A nanobody against the anti-sigma F factor antagonist

The starting design is a nanobody that sits against a largely helical face of the anti-sigma F factor antagonist from Bacillota. All binding outcomes here are predicted from computed models of the two proteins together, not measured.

Target: MEIVMKRAGSTLLVRMAGELDHHAVSGLRDKIDSKITLDNLKNVIFNFGGVDFMDSSGLGMVLGRYKLVSAQGGKVLACSLRPRVQRVFDLSGLQAKIPVFLSEQEALKNV

Starting nanobody: QVQLQESGGGLVQPGGSLRLSCAASGTISSTFILGWYRQAPGKERELVASIFSNGGTVYAESVEGRFTISRDNVKNTLYLQMNSLKPEDTAMYYCRDFEHDSWGQGTQVTVSS

Numbering is sequential along each chain, and mutations are always in the nanobody. Its Phe32 and Ile33 in CDR1 and Phe52 in CDR2 cover a hydrophobic patch that includes target Leu59, Leu63 and Leu91. In CDR3, Phe98 lies over target Ser56 and Ser57, while Glu99 and Asp101 form salt bridges with target Lys67 and Arg29, respectively. The framework reaches target His22, His23 and Asp55. Each step mutates the best design so far, called the parent sequence.

Step 1 combines Phe52Asn and Phe98Ile, for a large predicted loss. The variant has no reliable modeled position on the target. In the parent sequence, Phe52 packs against target Leu59, Leu91 and Ser92, and Phe98 covers target Ser56 and Ser57. A small polar amide is probably a poor partner for leucines, although either mutation could be responsible.

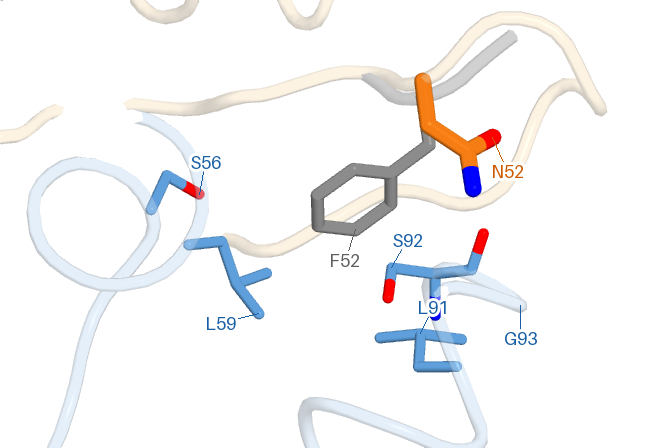
Phe52Asn overlaid on the parent's pose near target Leu59, Leu91 and Ser92, with the old side chain gray, the new one orange and target residues blue. In every panel, a dashed line is a polar contact in that particular model; the text follows the consensus of the predictions, so the two can differ.

Step 2, Phe32Met with Ile33Glu, is predicted to be strongly deleterious. Phe32 ordinarily touches target Leu63, Ser92, Leu94 and Lys97, and Ile33 touches target Leu59. The mutant cannot be placed with confidence. Methionine stays hydrophobic, but glutamate brings a charge to a leucine surface, a plausible cause of the loss.

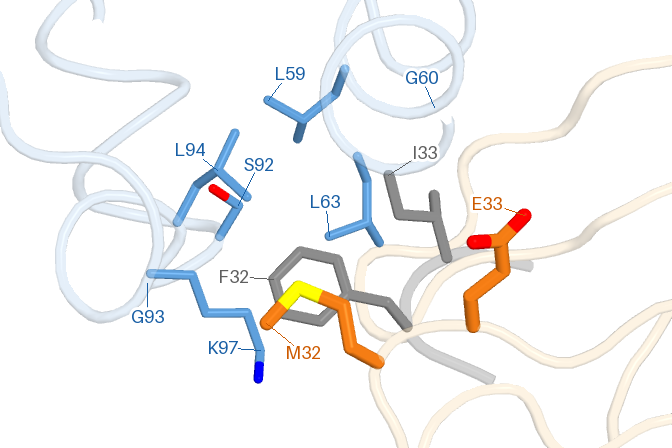
Phe32Met and Ile33Glu beside target Leu59, Leu63, Leu94 and Lys97.

In step 3, Asn54Tyr and Gly56Ala give a design expected to be a much weaker binder. In the parent's CDR2, Asn54 hydrogen bonds to the backbone of target Leu91 and Ser92, and Gly56 grazes Leu91. No dependable complex emerges. Tyrosine is unlikely to reproduce the short reach of the amide, and alanine may restrict the loop.

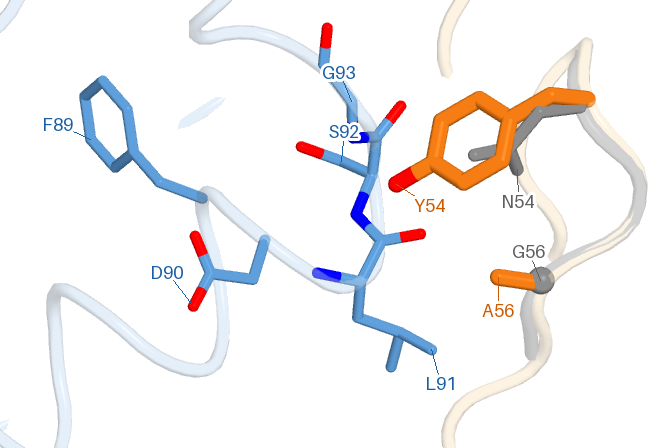
Asn54Tyr and Gly56Ala overlaid on the parent's pose near target Leu91 and Ser92.

Step 4 pairs Gly56Tyr with Phe98Leu and is far inferior by the score. The first puts a bulky ring where glycine just meets target Leu91, and the second removes the ring covering target Ser56 and Ser57. Crowding in CDR2 is possible, but the model is too uncertain to show it.

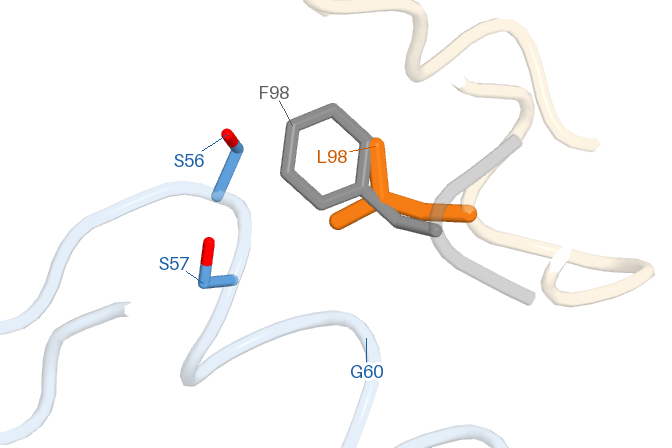
Phe98Leu beside target Ser56, Ser57 and Gly60.

Step 5, Phe32Ile with Phe98Glu, brings a predicted gain. Ile32 keeps target Leu63 and Lys97 but gives up Ser92 and Leu94. Glu98 still lies on target Ser56 and Ser57 and adds a hydrogen bond to Ser56, as suits a carboxylate among hydroxyls. Elsewhere, Ile33 reaches target Leu63, Phe52 reaches target Ser56, and the Arg45 backbone bonds to target His22. In exchange, Tyr37 and Arg96 lose their hydrogen bonds to target Ser57, and Glu99 packs less against target Lys67. Both mutations enter the parent sequence.

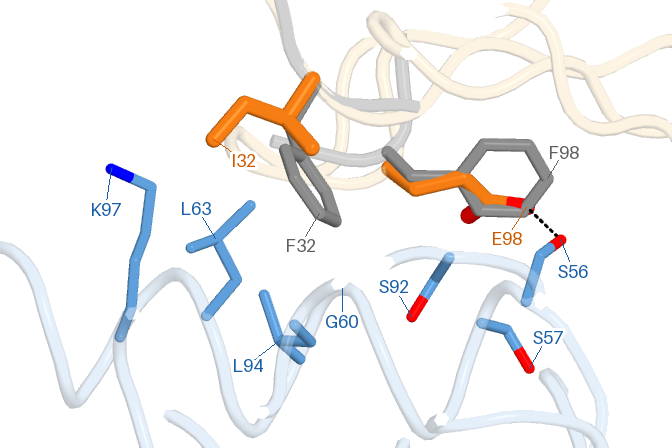
Phe98Glu and Phe32Ile with target Ser56, Ser57, Leu63 and Lys97.

With Arg96Gly and Glu99Asp, step 6 incurs a large predicted loss, and the binding position becomes uncertain. Removing Arg96 might seem helpful, since it lies near the like charge of target Arg29. Glycine, however, may loosen the base of CDR3, and the shorter aspartate may not reach target Leu63 and Lys67 as Glu99 does.

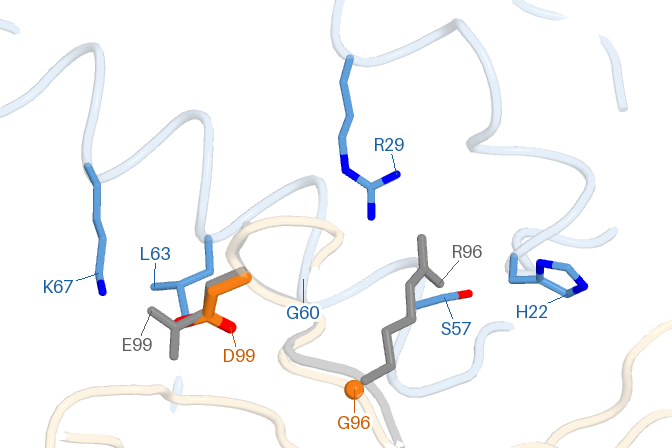
Glu99Asp and Arg96Gly overlaid on the parent's pose near target Arg29, Leu63 and Lys67.

Step 7 introduces Ser30Asp and Thr57Val and is superior by the score. Binder position 30 only brushes target Lys67 before and after, and position 57 has no persistent target contact in either form. Glu99 regains its packing against that lysine. An extra negative charge nearby may help, but the direct contacts do not explain the gain. Both mutations are carried forward.

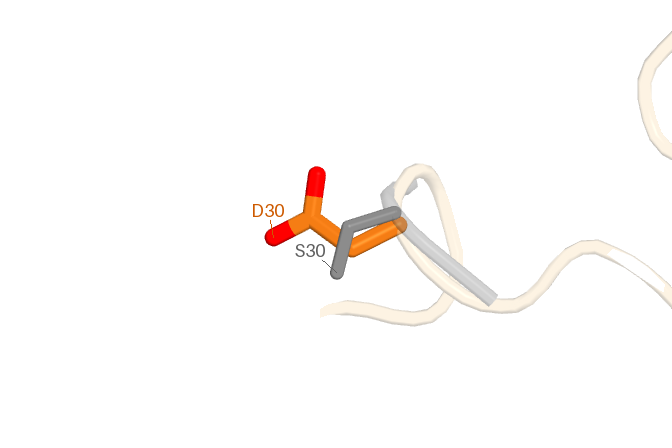
Ser30Asp, with no target residue close enough to be drawn.

Step 8, Ile33Leu with Gly56Ala, is predicted to be highly deleterious and yields no credible complex. Ile33 in the parent sequence fits against target Ser56, Leu59 and Leu63. Leucine is equally hydrophobic but branches differently, so shape may matter here. The alanine beside target Leu91, also present in step 3, could equally be the cause.

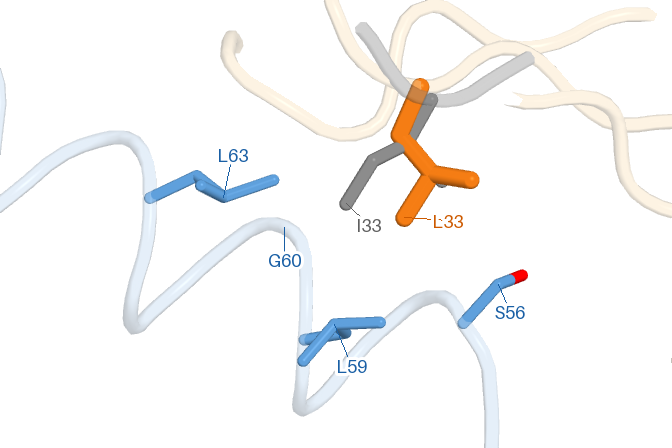
Ile33Leu among target Ser56, Leu59 and Leu63.

Ile33Val and Asn54Arg, in step 9, are expected to make a far weaker binder. Valine trims a carbon from the side chain that meets target Leu59 and Leu63, while long, charged arginine replaces the amide bonded to the target backbone at Leu91 and Ser92. The model finds no settled arrangement, perhaps because two contact sites are disturbed together.

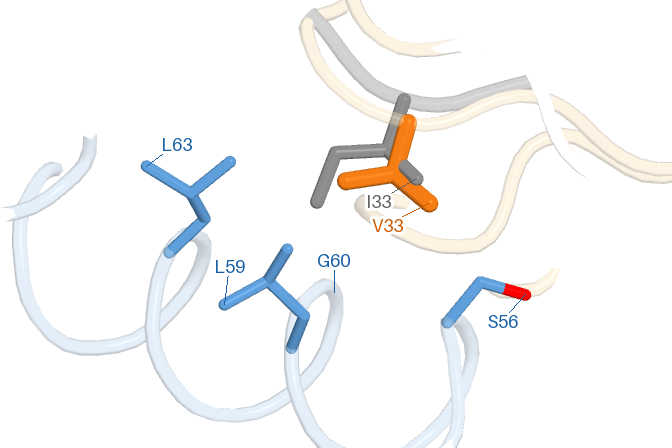
Ile33Val beside target Ser56, Leu59 and Leu63.

Step 10 makes Glu98Phe and His100Asp, and the result is inferior by the score. The restored Phe98 keeps a backbone hydrogen bond to target Arg29 and still covers target Ser56 and Ser57, but lacks the glutamate's bond to Ser56. Position 100 remains marginal to target Arg29. Tyr37 and Arg96 recover their bonds to target Ser57 and Trp103 meets target His22, while the Arg45 bond to His22 and the Phe52 contact with target Ser56 disappear. This partial reversal of step 5 suggests that Glu98 is useful, though Asp100 may share in the loss.

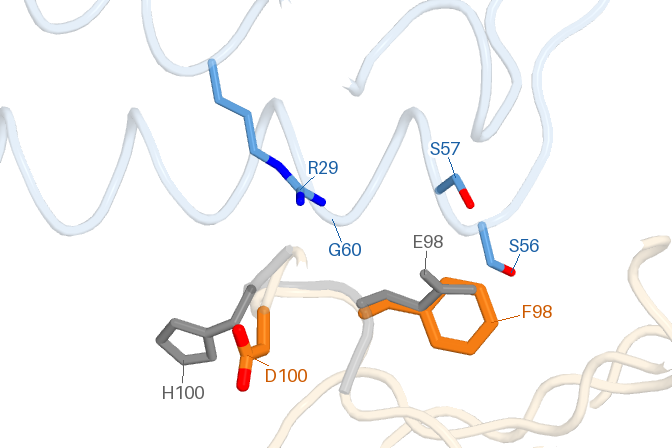
Glu98Phe and His100Asp near target Arg29, Ser56 and Ser57.

For step 11, Ile33Val with Ser50Tyr, the prediction is a large loss. Ser50 in CDR2 normally hydrogen bonds to target Ser56, and tyrosine carries its hydroxyl much farther out, on a ring that may not fit. Valine again shortens the side chain facing target Leu59 and Leu63. No trustworthy placement remains to distinguish these effects.

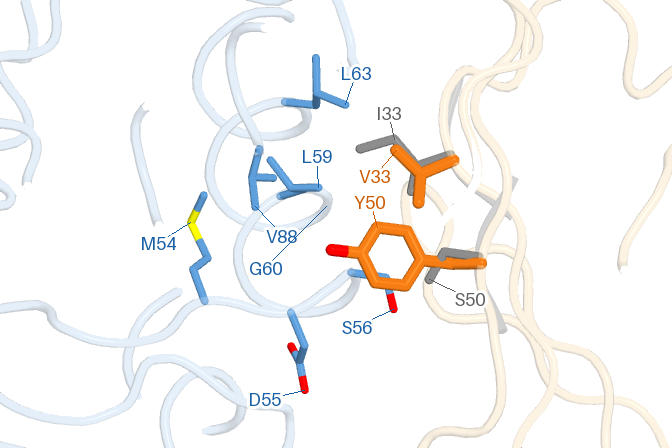
Ile33Val and Ser50Tyr near target Asp55, Ser56, Leu59 and Leu63.

Step 12, Gly56Ser with Glu99Gln, is far inferior by the score. The new serine packs on target Leu91 and hydrogen bonds to its backbone. Gln99 keeps target Leu63 but loses the packing and salt bridge with target Lys67 and the backbone bond to target Arg29. These losses go uncompensated at that end of the interface, it seems, and giving up glycine may carry its own cost despite the added bond.

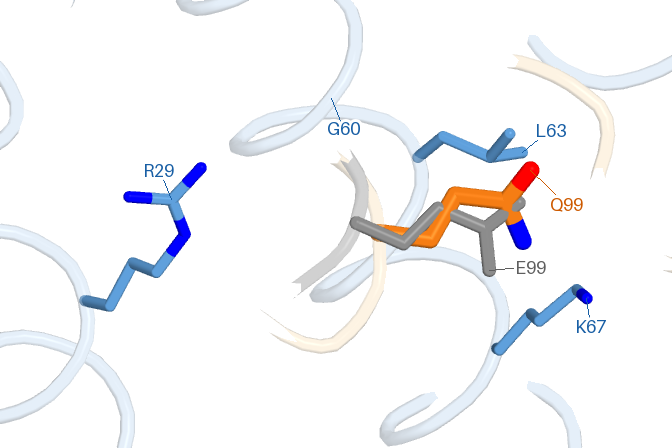
Glu99Gln with target Arg29, Leu63 and Lys67.

In step 13, Ile32Phe and Glu99Pro are together predicted to be beneficial. The returning Phe32 only skims target Leu63, whereas Ile32 packed on Leu63 and Lys97. Pro99 gives up the salt bridge to target Lys67 and the backbone bond to target Arg29, and rests on target Gly60 and Leu63. Its compact ring plausibly suits a helix surface left open by glycine. CDR1 now engages target Lys67 through hydrogen bonds from Ser29 and the Thr31 backbone, and Thr31 packs on target Leu63. The salt bridge thus appears dispensable when other contacts take its place. The parent sequence adopts both mutations.

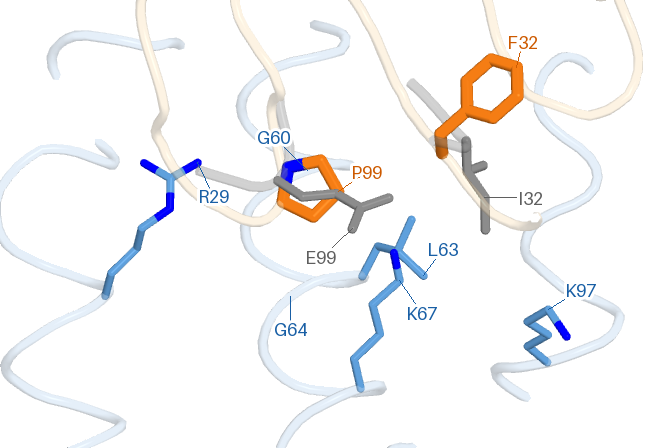
Glu99Pro and Ile32Phe near target Gly60, Leu63, Lys67 and Lys97.

Step 14, Val57Thr with Arg96Lys, is predicted to be neutral, so the parent sequence stays. Either residue at binder position 57 makes only glancing contact with target Leu91, and lysine preserves the positive charge near target Arg29. Both conservative exchanges appear to leave the local chemistry intact.

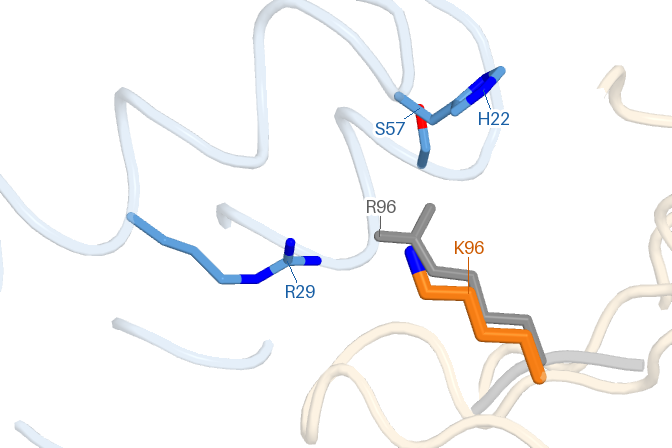
Arg96Lys near target His22, Arg29 and Ser57.

Thr31Ile and Glu98Ile make step 15 a large predicted loss. Ile31 retains the threonine's contacts and adds target Leu94. Ile98 touches only target Ser56, losing Ser57 and the backbone bond to target Arg29. The Arg45 bond to target His22 also goes, although Tyr37, His100 and Trp103 gain contacts with target Ser57, Lys67 and His22, respectively. A branched hydrocarbon at position 98 probably suits this polar site poorly, but the mutations are not tested apart.

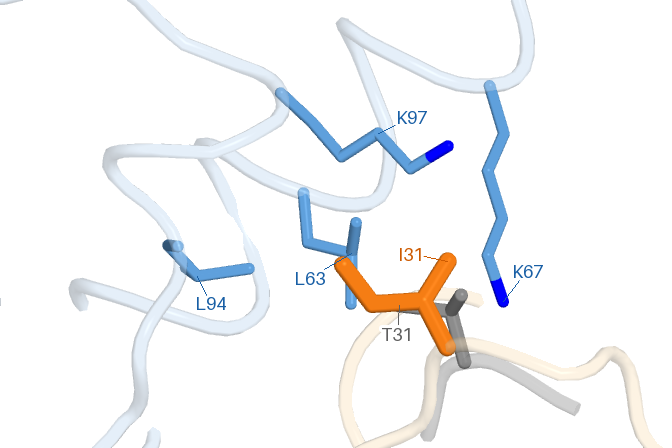
Thr31Ile with target Leu63, Lys67, Leu94 and Lys97.

Step 16 combines Ile33Met and Pro99Phe, and is expected to give a much weaker binder. Both parent residues fit against the same target helix, Ile33 at Ser56, Leu59 and Leu63, and Pro99 at Gly60 and Leu63. The longer replacements may overfill this space, although the uncertain model cannot confirm that.

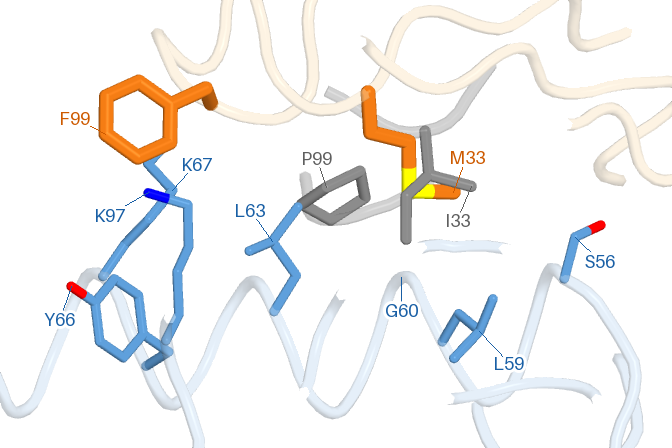
Ile33Met and Pro99Phe along target Leu59, Gly60, Leu63 and Lys67.

The best design is that of step 13, far superior to the start by the score and with a confidently modeled interface. It carries Ser30Asp, Thr57Val, Phe98Glu and Glu99Pro, with position 32 back at phenylalanine.

Final nanobody: QVQLQESGGGLVQPGGSLRLSCAASGTISDTFILGWYRQAPGKERELVASIFSNGGVVYAESVEGRFTISRDNVKNTLYLQMNSLKPEDTAMYYCRDEPHDSWGQGTQVTVSS

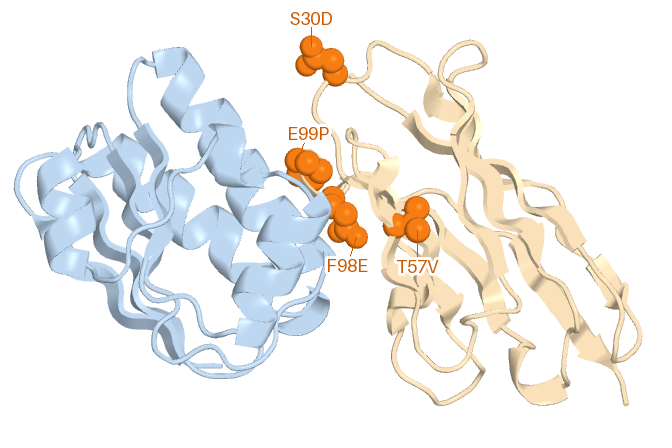
The whole final complex, with the target pale blue, the binder pale orange and side chains that differ from the start as orange spheres.

The predictions favor a closely fitted hydrophobic center: binder Ile33 on target Leu59 and Leu63, Phe52 on target Leu59 and Leu91, and compact Pro99 on target Gly60 and Leu63. Around it they favor small polar partners, namely Ser50 for target Ser56, Asn54 for the target backbone at Leu91 and Ser92, and Ser29 and the Thr31 backbone for target Lys67. Acidic residues suit the polar side, with Glu98 over target Ser56 and Ser57 and Asp101 paired with target Arg29. Framework Tyr37 and Arg45 hold target His22, and Leu47 meets target Asp55.

Binder positions 32 and 57 appear more forgiving, and position 96 accepts either arginine or lysine. The predictions discourage replacing Ile33 or Gly56, putting bulky residues at positions 50, 54 or 99, making position 52 polar, and placing an aliphatic side chain at 98. Because every mutation comes with a partner, these preferences are inferences from the pattern of steps.